# Designing a minibinder for a bacterial FadR family regulator

The target is a bacterial FadR family transcriptional regulator.

Target sequence: MQFDEIMKSMEDSFEAGKTSEEEDSRLHITIAKATHNVIWLHMMHTIFDVMQEFLNLIWQKVYPDTEDRAILLKQHRGIVDAIKNSNSRDAYERMLEHLSFAEKKTLAFLSRNSVHELLP

Starting binder: MKLKELIDKLEEFSDKVDDLAKEEYGDNYEDDADAWFKPGKEYAKSYLKKLKKLEKDEDGDFEEIITRVFVEFKKEVAKELVERLKK

The two are predicted to dock like this:
């Protein structure tokens, strides 16, 4: 299953001390594929393709230490396990928790590092 | 930033969405469209409109807004997944 390959890659990247931005994009694309809605799939591909450099920067700046990356790995594993067990409510709740965690960390970083300081 | 590129690529997709649906689901895809496909088309149009408004605003909180709207999209995808897994 594609989810198993993604999780193995995430685990390998974590053990190698690497960020998981590529595997994150693959996970969300695979989830969109699992909806069987071609619109969600192509939108997800397009957004990740265009915004990959920004998302890579965010992974590097927001998750520089192992603690946050371990939290993300645990969240991703929980989401995948819930999906594999067809536990749709658990999968959704875990996804919301993950997205809230990632959003909160990203917005806190952007607030502390003023976008105006990075843009003319 | 790549907002204009994202808008352009989503417009290209929007122009082809019916053709892509026919390729994926066959000529009878419209029989199921009201439950999942039509809401997806309307969401895609709304998302594109939101991005075009953001492009016109040269506000310094652009990265924050993009972060929020991408999270919103991922939540919508998760809602659709829940509907698919309820069996």
């Amino acid at each position: 299953m594609q989810f198993d390959e993604i999780m193995k890659s995430m685990e390998d990247s974590f053990e190698a001390g690497k960020t998981s931005e590529e595997e994150d994009s693959r996970l969300h694309i695979t989830i969109a594929k699992a909806t069987h809605n071609v619109i969600w799939l192509h939108m997800m591909h397009t957004i990740f393709d265009v915004m990959q450099e920004f998302l890579n920067l965010i992974w590097q700046k927001v998750y520089p230490d192992t603690e946050d990356r371990a939290i993300l790995l645990k969240q991703h594993r929980g989401i995948v396990d819930a999906i594999k067990n067809s536990n749709s409510r658990d999968a959704y709740e875990r996804m919301l928790e993950h997205l809230s965690f990632a959003e909160k960390k990203t917005l806190a970083f952007l607030s502390r590092n003023s976008v105006h300081e990075l843009l003319p | 930033m790549k907002l204009k590129e994202l808008i352009d690529k989503l417009e290209e997709f929007s122009d082809k969405v019916d053709d892509l649906a026919k390729e994926e689901y066959g000529d009878n895809y419209e029989d199921d469209a009201d439950a999942w496909f039509k809401p997806g088309k309307e969401y895609a149009k709304s998302y594109l409109k939101k991005l075009k408004k953001l492009e016109k605003d040269e506000d310094g909180d652009f990265e924050e807004i993009i972060t929020r709207v991408f999270v919103e999209f991922k939540k919508e995808v998760a809602k659709e997944l829940v509907e698919r897994l309820k069996k």

All structures and binding effects here are computed, and none has been tested experimentally.

## p.Leu10Lys, p.Tyr43Val, p.Glu80Ala

Predicted affinity declines from the starting binder, our first working design. In helix 1, Lys10 gives up leucine's contact with target Thr46. In helix 2, the smaller Val43 keeps target Trp40 but loses Met43, while Ala80 in helix 3 retains its neighbors. Reduced nonpolar coverage may be the cost.

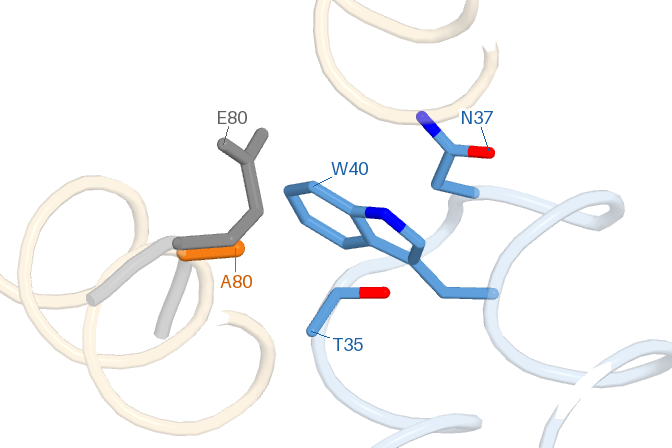
Position 80, p.Glu80Ala, by target Thr35, Asn37 and Trp40, with the old side chain gray, the new orange and target residues blue. Each close-up shows one of several predicted models, with close polar atoms joined by dashes; the description keeps to bonds found in a majority of the models.

## p.Phe13Ile, p.Glu24Leu, p.Phe70Tyr

In this mutant, predicted recognition is poorer than in the working design. Ile13 misses target Ile39, which the larger ring reaches, and Leu24 only grazes target Val38. Tyr70 adds target Leu55 but brings a hydroxyl into nonpolar surroundings, a possible penalty.

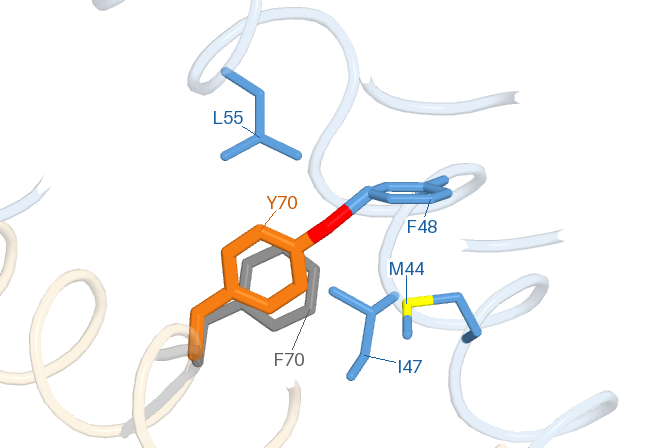
p.Phe70Tyr with target Met44, Ile47, Phe48 and Leu55.

## p.Met1Leu, p.Leu6Phe, p.Glu80Ile

The modeled interaction weakens. At the binder's N-terminus, Leu1 gains target Val50 and Phe54, but Phe6 loses target Thr46, and binder Glu5 leaves target Val50. Ile80 keeps glutamate's partners. Added hydrophobicity does not guarantee a better fit.

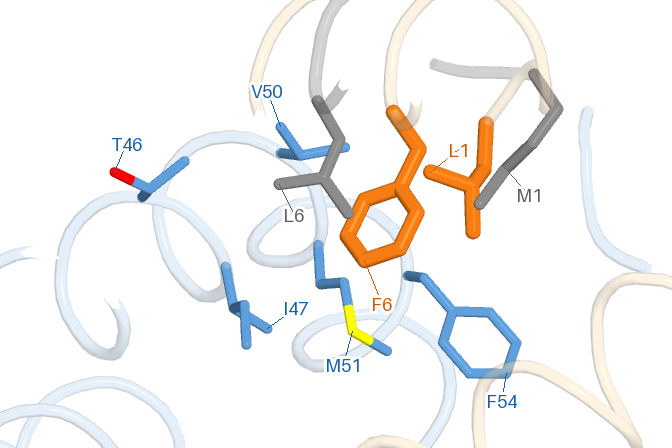
p.Leu6Phe and p.Met1Leu beside target Thr46, Ile47, Val50, Met51 and Phe54.

## p.Tyr25Pro, p.Phe37Glu, p.Ala78Leu

Predicted affinity falls below the working design's. Proline cannot supply Tyr25's hydrogen bonds to the target backbone at His36 and Val38. Charged Glu37 only brushes target Ile39, where phenylalanine rests, and Leu78 keeps alanine's partners. Weaker anchoring around this target loop is a plausible cause.

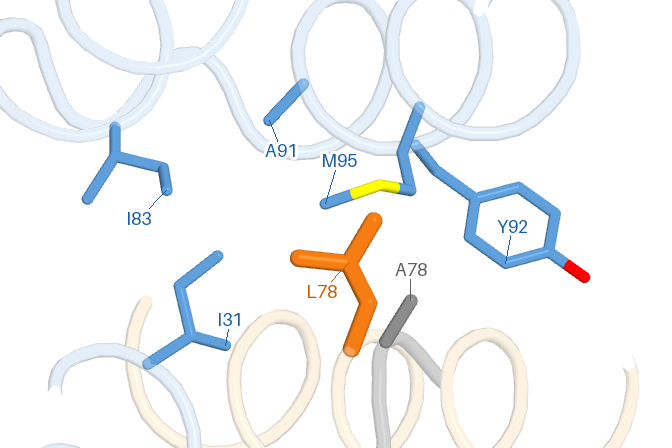
p.Ala78Leu near target Ile31, Ile83, Tyr92 and Met95.

## p.Lys41Ile, p.Phe70Met, p.Ala78Leu

Modeled recognition is poorer in this mutant. Ile41 and Leu78 keep the existing partners, while flexible Met70 trades target Met44 for Leu55. Binder Lys74 also loses target Met44. Uncovering that methionine may outweigh a new salt bridge from binder Arg68 to target Glu103.

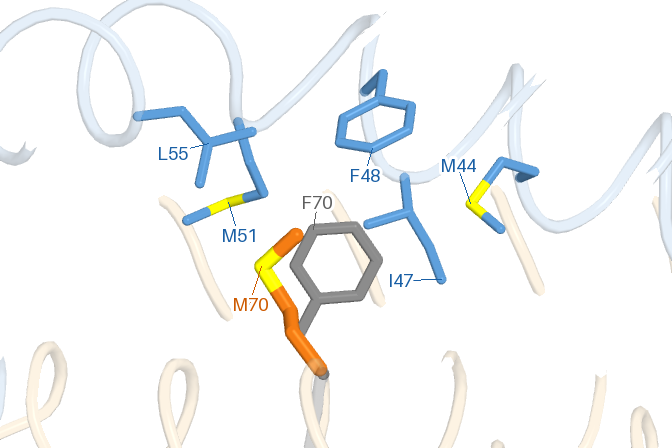
p.Phe70Met among target Met44, Ile47, Phe48, Met51 and Leu55.

## p.Lys9Phe, p.Leu20Phe, p.Val71Pro, p.Val77Thr

The predicted interaction weakens greatly, and the mutant cannot be placed reliably on the target. Pro71 could disrupt helix 3, and Thr77 adds polarity where valine meets target Ile31, Ala32, Trp40 and Met44. The new helix 1 rings cannot be assessed separately.

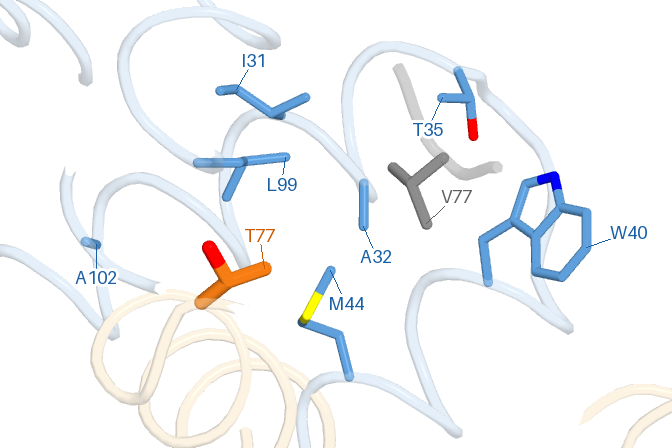
p.Val77Thr, overlaid on the working design's pose, near target Ile31, Ala32, Trp40 and Met44.

## p.Phe37Tyr, p.Phe70Tyr, p.Val77Gln, p.Leu85Glu

Predicted affinity drops sharply from the working design. Polar Gln77 loses target Ile31 and Met44, and Tyr70 and binder Lys74 also leave Met44. Tyr37 keeps target Ile39, and Glu85 gains a hydrogen bond to target Ser88, apparently poor compensation for a disturbed hydrophobic center.

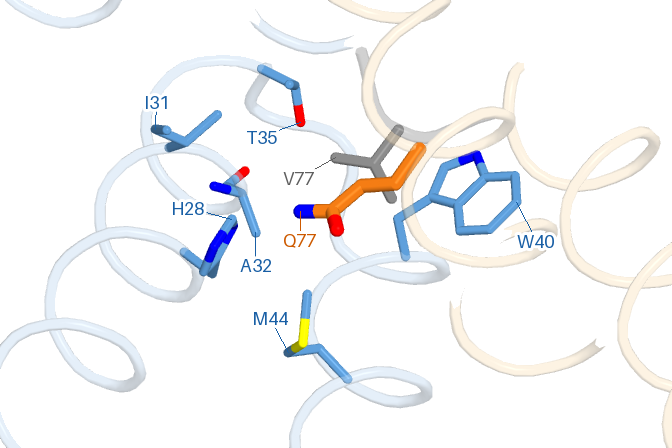
p.Val77Gln with target Ile31, Ala32, Trp40 and Met44.

## p.Glu5Leu, p.Tyr25Arg, p.Gly60Tyr, p.Phe73Ile

Recognition is predicted to be poorer than in the working design. Arg25 forfeits tyrosine's hydrogen bonds, and Ile73 loses phenylalanine's aromatic contact with target Trp40; either could matter. Leu5 still meets target Val50, while Tyr60, in a binder loop, finds no stable partner.

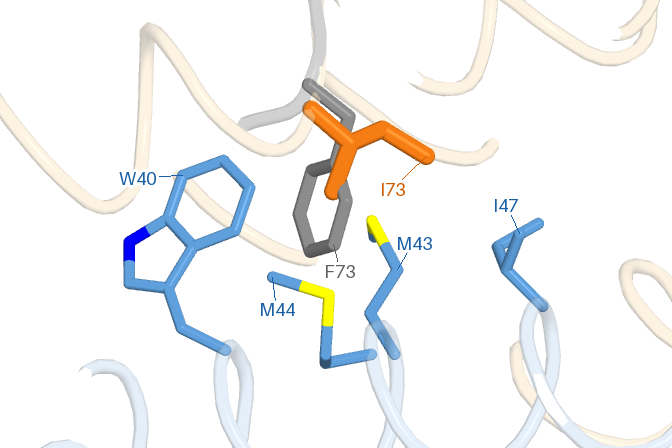
p.Phe73Ile against target Trp40, Met43, Met44 and Ile47.

## p.Leu20Ile, p.Glu63His, p.Glu76Gln

The modeled interaction strengthens, and this mutant becomes the working design. Ile20 adds target Val38 to His42, and Gln76 settles against target Trp40, which glutamate only skims. His63 keeps target Phe54, Leu110 and Val115. Removing negative charges beside these nonpolar surfaces may help, although no substitution is tested alone.

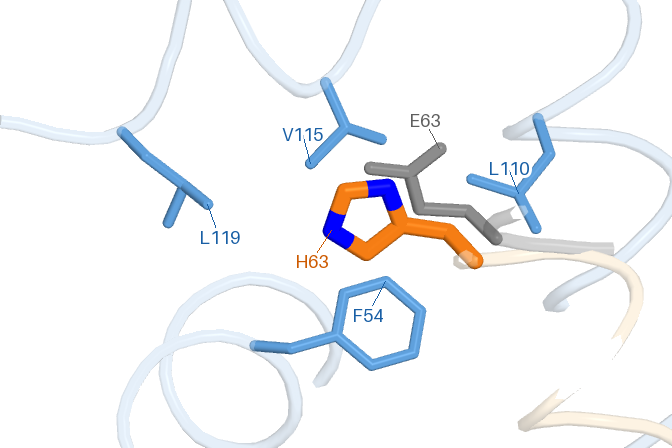
p.Glu63His by target Phe54, Leu110, Val115 and Leu119.

## p.Tyr25Leu, p.Phe37Glu, p.Lys79Glu, p.Leu85Gln

Predicted affinity declines steeply from the new working design. Leu25 cannot hydrogen-bond to target His36 as tyrosine does, and Glu37 loses even phenylalanine's light contact nearby. Glu79 stays marginal at target Tyr92. Gln85 bonds to target Ser88, which seemingly cannot offset releasing the loop.

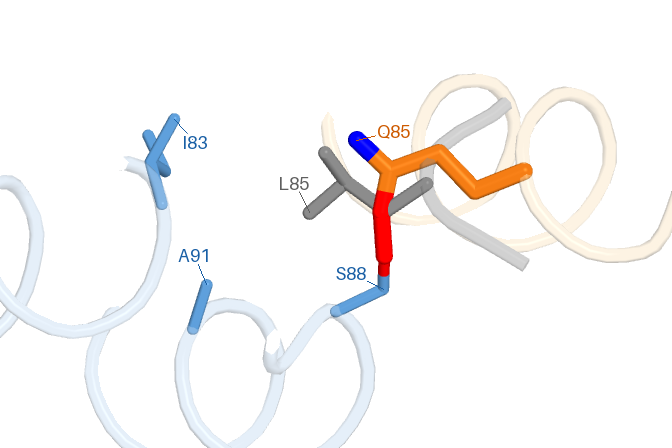
p.Leu85Gln near target Ile83, Ser88 and Ala91.

## p.Gly40Ala, p.Val69Thr, p.Ala78Ile

Predicted recognition improves, making this mutant the working design. Ala40 sets a methyl group against target Ile39 and Trp40, which glycine hardly reaches, and may also stabilize helix 2. Ile78 offers target Tyr92 and Met95 more nonpolar surface, while Thr69 stays off the interface. Binder Glu80 gains a hydrogen bond to target Asn37.

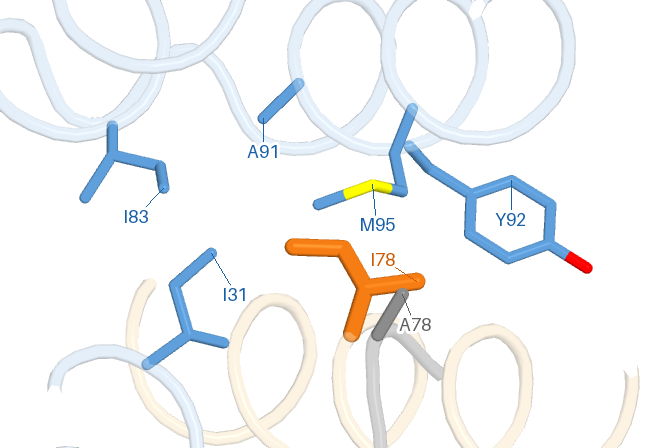
p.Ala78Ile near target Ile31, Ile83, Tyr92 and Met95.

## p.Phe37Asp, p.Tyr47Phe, p.His63Trp, p.Arg68Lys

The interaction is predicted to weaken relative to the working design. Trp63 extends to target Met51 and Leu119, and Phe47 and Lys68 keep their partners. However, Asp37 scarcely meets target Ile39, and binder Tyr25 loses its hydrogen bonds to the target backbone. Those losses may dominate.

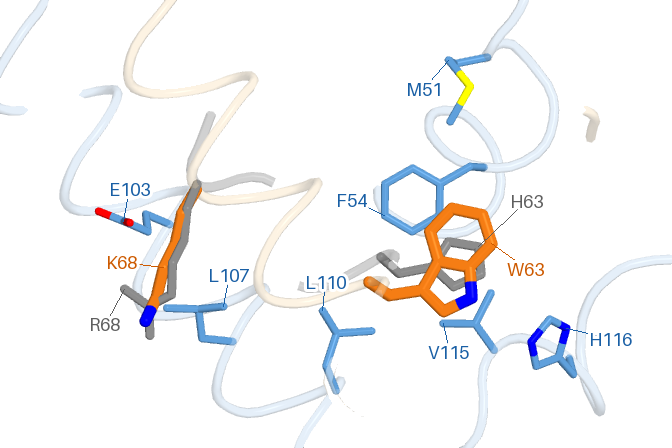
p.His63Trp and p.Arg68Lys with target Met51, Phe54, Leu107, Leu110 and Val115.

## p.Ala21Trp, p.Lys74Ser, p.Leu85Arg

Predicted affinity is about level with the working design, which is kept. Short Ser74 loses target His28, Met44 and Phe48, retaining Leu99. Arg85 replaces a nonpolar contact with a hydrogen bond to the target's Ile83 backbone, and Trp21 remains peripheral. The contacts do not explain why shortening Lys74 is tolerated.

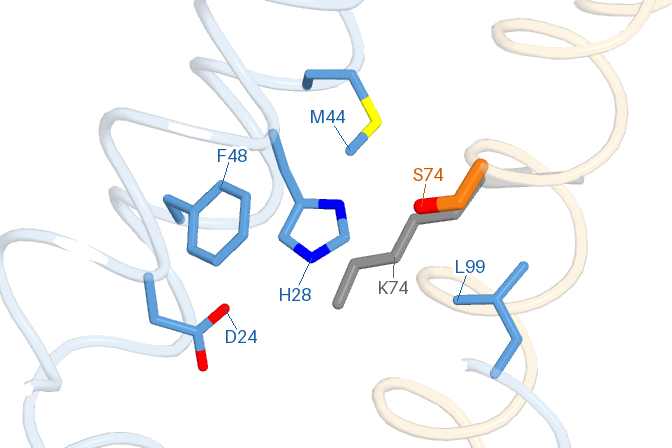
p.Lys74Ser with target His28, Met44, Phe48 and Leu99.

## p.Ala21Ile, p.Trp36Tyr, p.Phe37Leu, p.Phe62Glu

Modeled recognition improves, and these substitutions enter the working design. Tyr36 keeps tryptophan's contact with target Asn37 and adds hydrogen bonds to that residue and the His36 backbone, plausibly securing the loop. Leu37 preserves nonpolar contact with target Ile39. Ile21 touches the target only lightly, and Glu62 gives up target Met51.

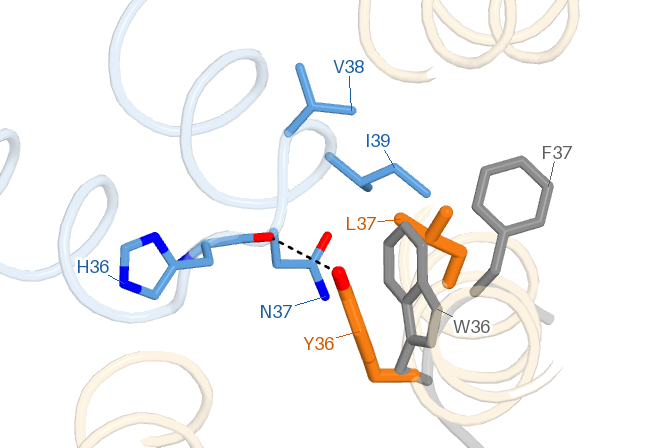
p.Trp36Tyr and p.Phe37Leu along target His36, Asn37, Val38 and Ile39.

## p.Leu10Tyr, p.Glu64Val, p.Arg68Lys

The predicted interaction is roughly preserved, so the working design stands. Tyr10 gains a hydrogen bond to the target's Met43 backbone, Val64 adds target Leu110, and Lys68 keeps target Leu107. Meanwhile binder Phe13 leaves target Met43, and binder Tyr47 and Phe73 leave target Ile47. Gains and losses may cancel.

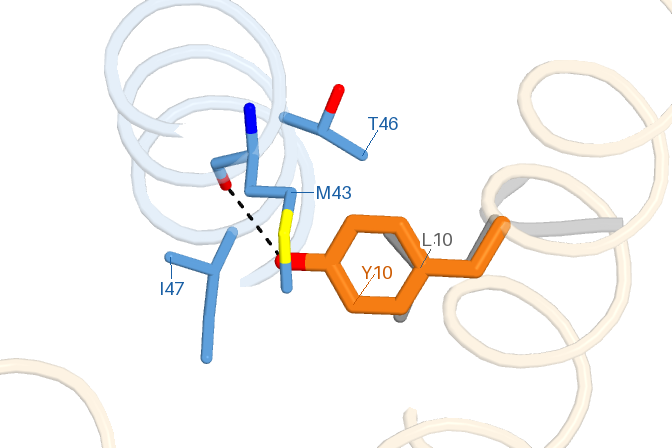
p.Leu10Tyr beside target Met43, Thr46 and Ile47.

## p.Phe70Glu, p.Val71Leu, p.Phe73Lys, p.Leu81Met

Predicted affinity falls far below the working design's, with no dependable binding arrangement. Glu70 and Lys73 put charges where rings cover target Trp40, Met43, Met44, Ile47 and Phe48. Burying charge there is probably costlier than the conservative substitutions at 71 and 81.

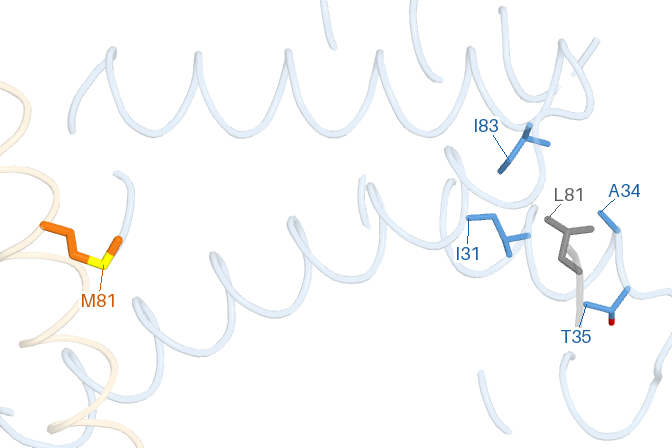
p.Leu81Met, overlaid on the working design's pose, by target Ile31, Ala34, Thr35 and Ile83.

## p.Val17Glu, p.Arg68Lys, p.Val82Ala

Modeled recognition about equals that of the working design, which is retained. Glu17 and Lys68 keep target Ile39 and Leu107, respectively. Ala82 loses target Tyr92 and a hydrogen bond to Ser88, while binder Leu85 picks up target Ser88. These sites seem comparatively forgiving.

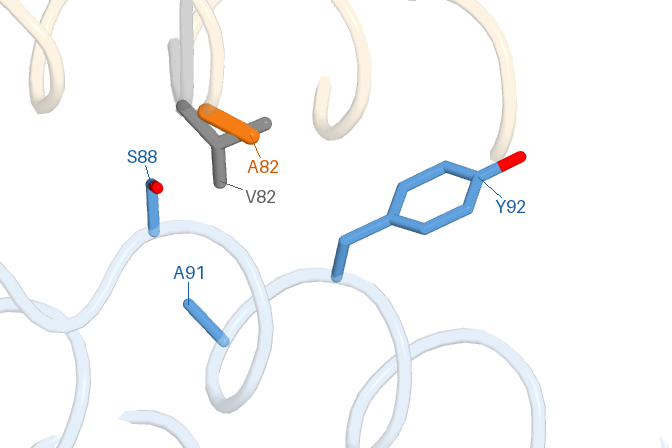
p.Val82Ala near target Ser88, Ala91 and Tyr92.

## The final design and the target's preferences

The best design carries p.Leu20Ile, p.Ala21Ile, p.Trp36Tyr, p.Phe37Leu, p.Gly40Ala, p.Phe62Glu, p.Glu63His, p.Val69Thr, p.Glu76Gln and p.Ala78Ile. It is predicted to bind far better than the starting binder, with a confidently modeled interface.

Final sequence: MKLKELIDKLEEFSDKVDDIIKEEYGDNYEDDADAYLKPAKEYAKSYLKKLKKLEKDEDGDEHEIITRTFVEFKKQVIKELVERLKK

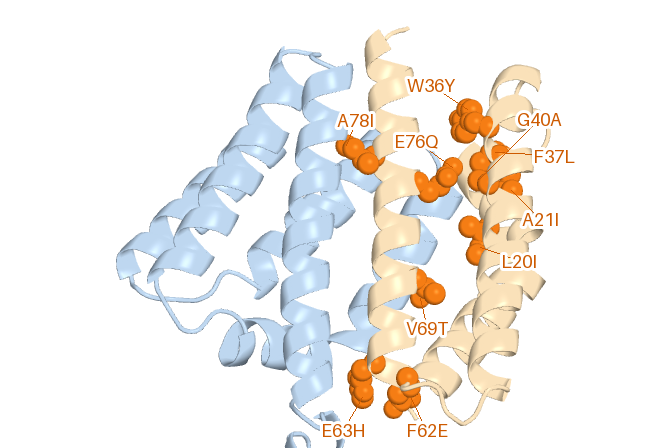
The final complex, with the target pale blue, the binder pale orange and substituted side chains as orange spheres.

Because substitutions come in groups, preferences at single positions remain inferences. The predictions favor a hydrophobic center on binder helix 3: Phe70 and Phe73 over the target surface from Trp40 to Phe48, and Val77 against target Ile31, Ala32, Trp40 and Met44. Beside it, the better designs place binder Ala40 and Gln76 against target Trp40, and binder Ile78 against target Tyr92 and Met95.

Around the target's His36–Asn37 loop, the models favor hydrogen bonds from binder Tyr25 and Tyr36, supported by nonpolar binder Ile20, Phe13 and Leu37 against target Val38 or Ile39.

The predictions argue against polar or charged replacements at binder positions 70, 73 and 77, acidic residues at 37, proline within helix 3 and loss of Tyr25. Extra contacts at the edges do not appear to repay disruption of the hydrophobic center or the loop's hydrogen bonds.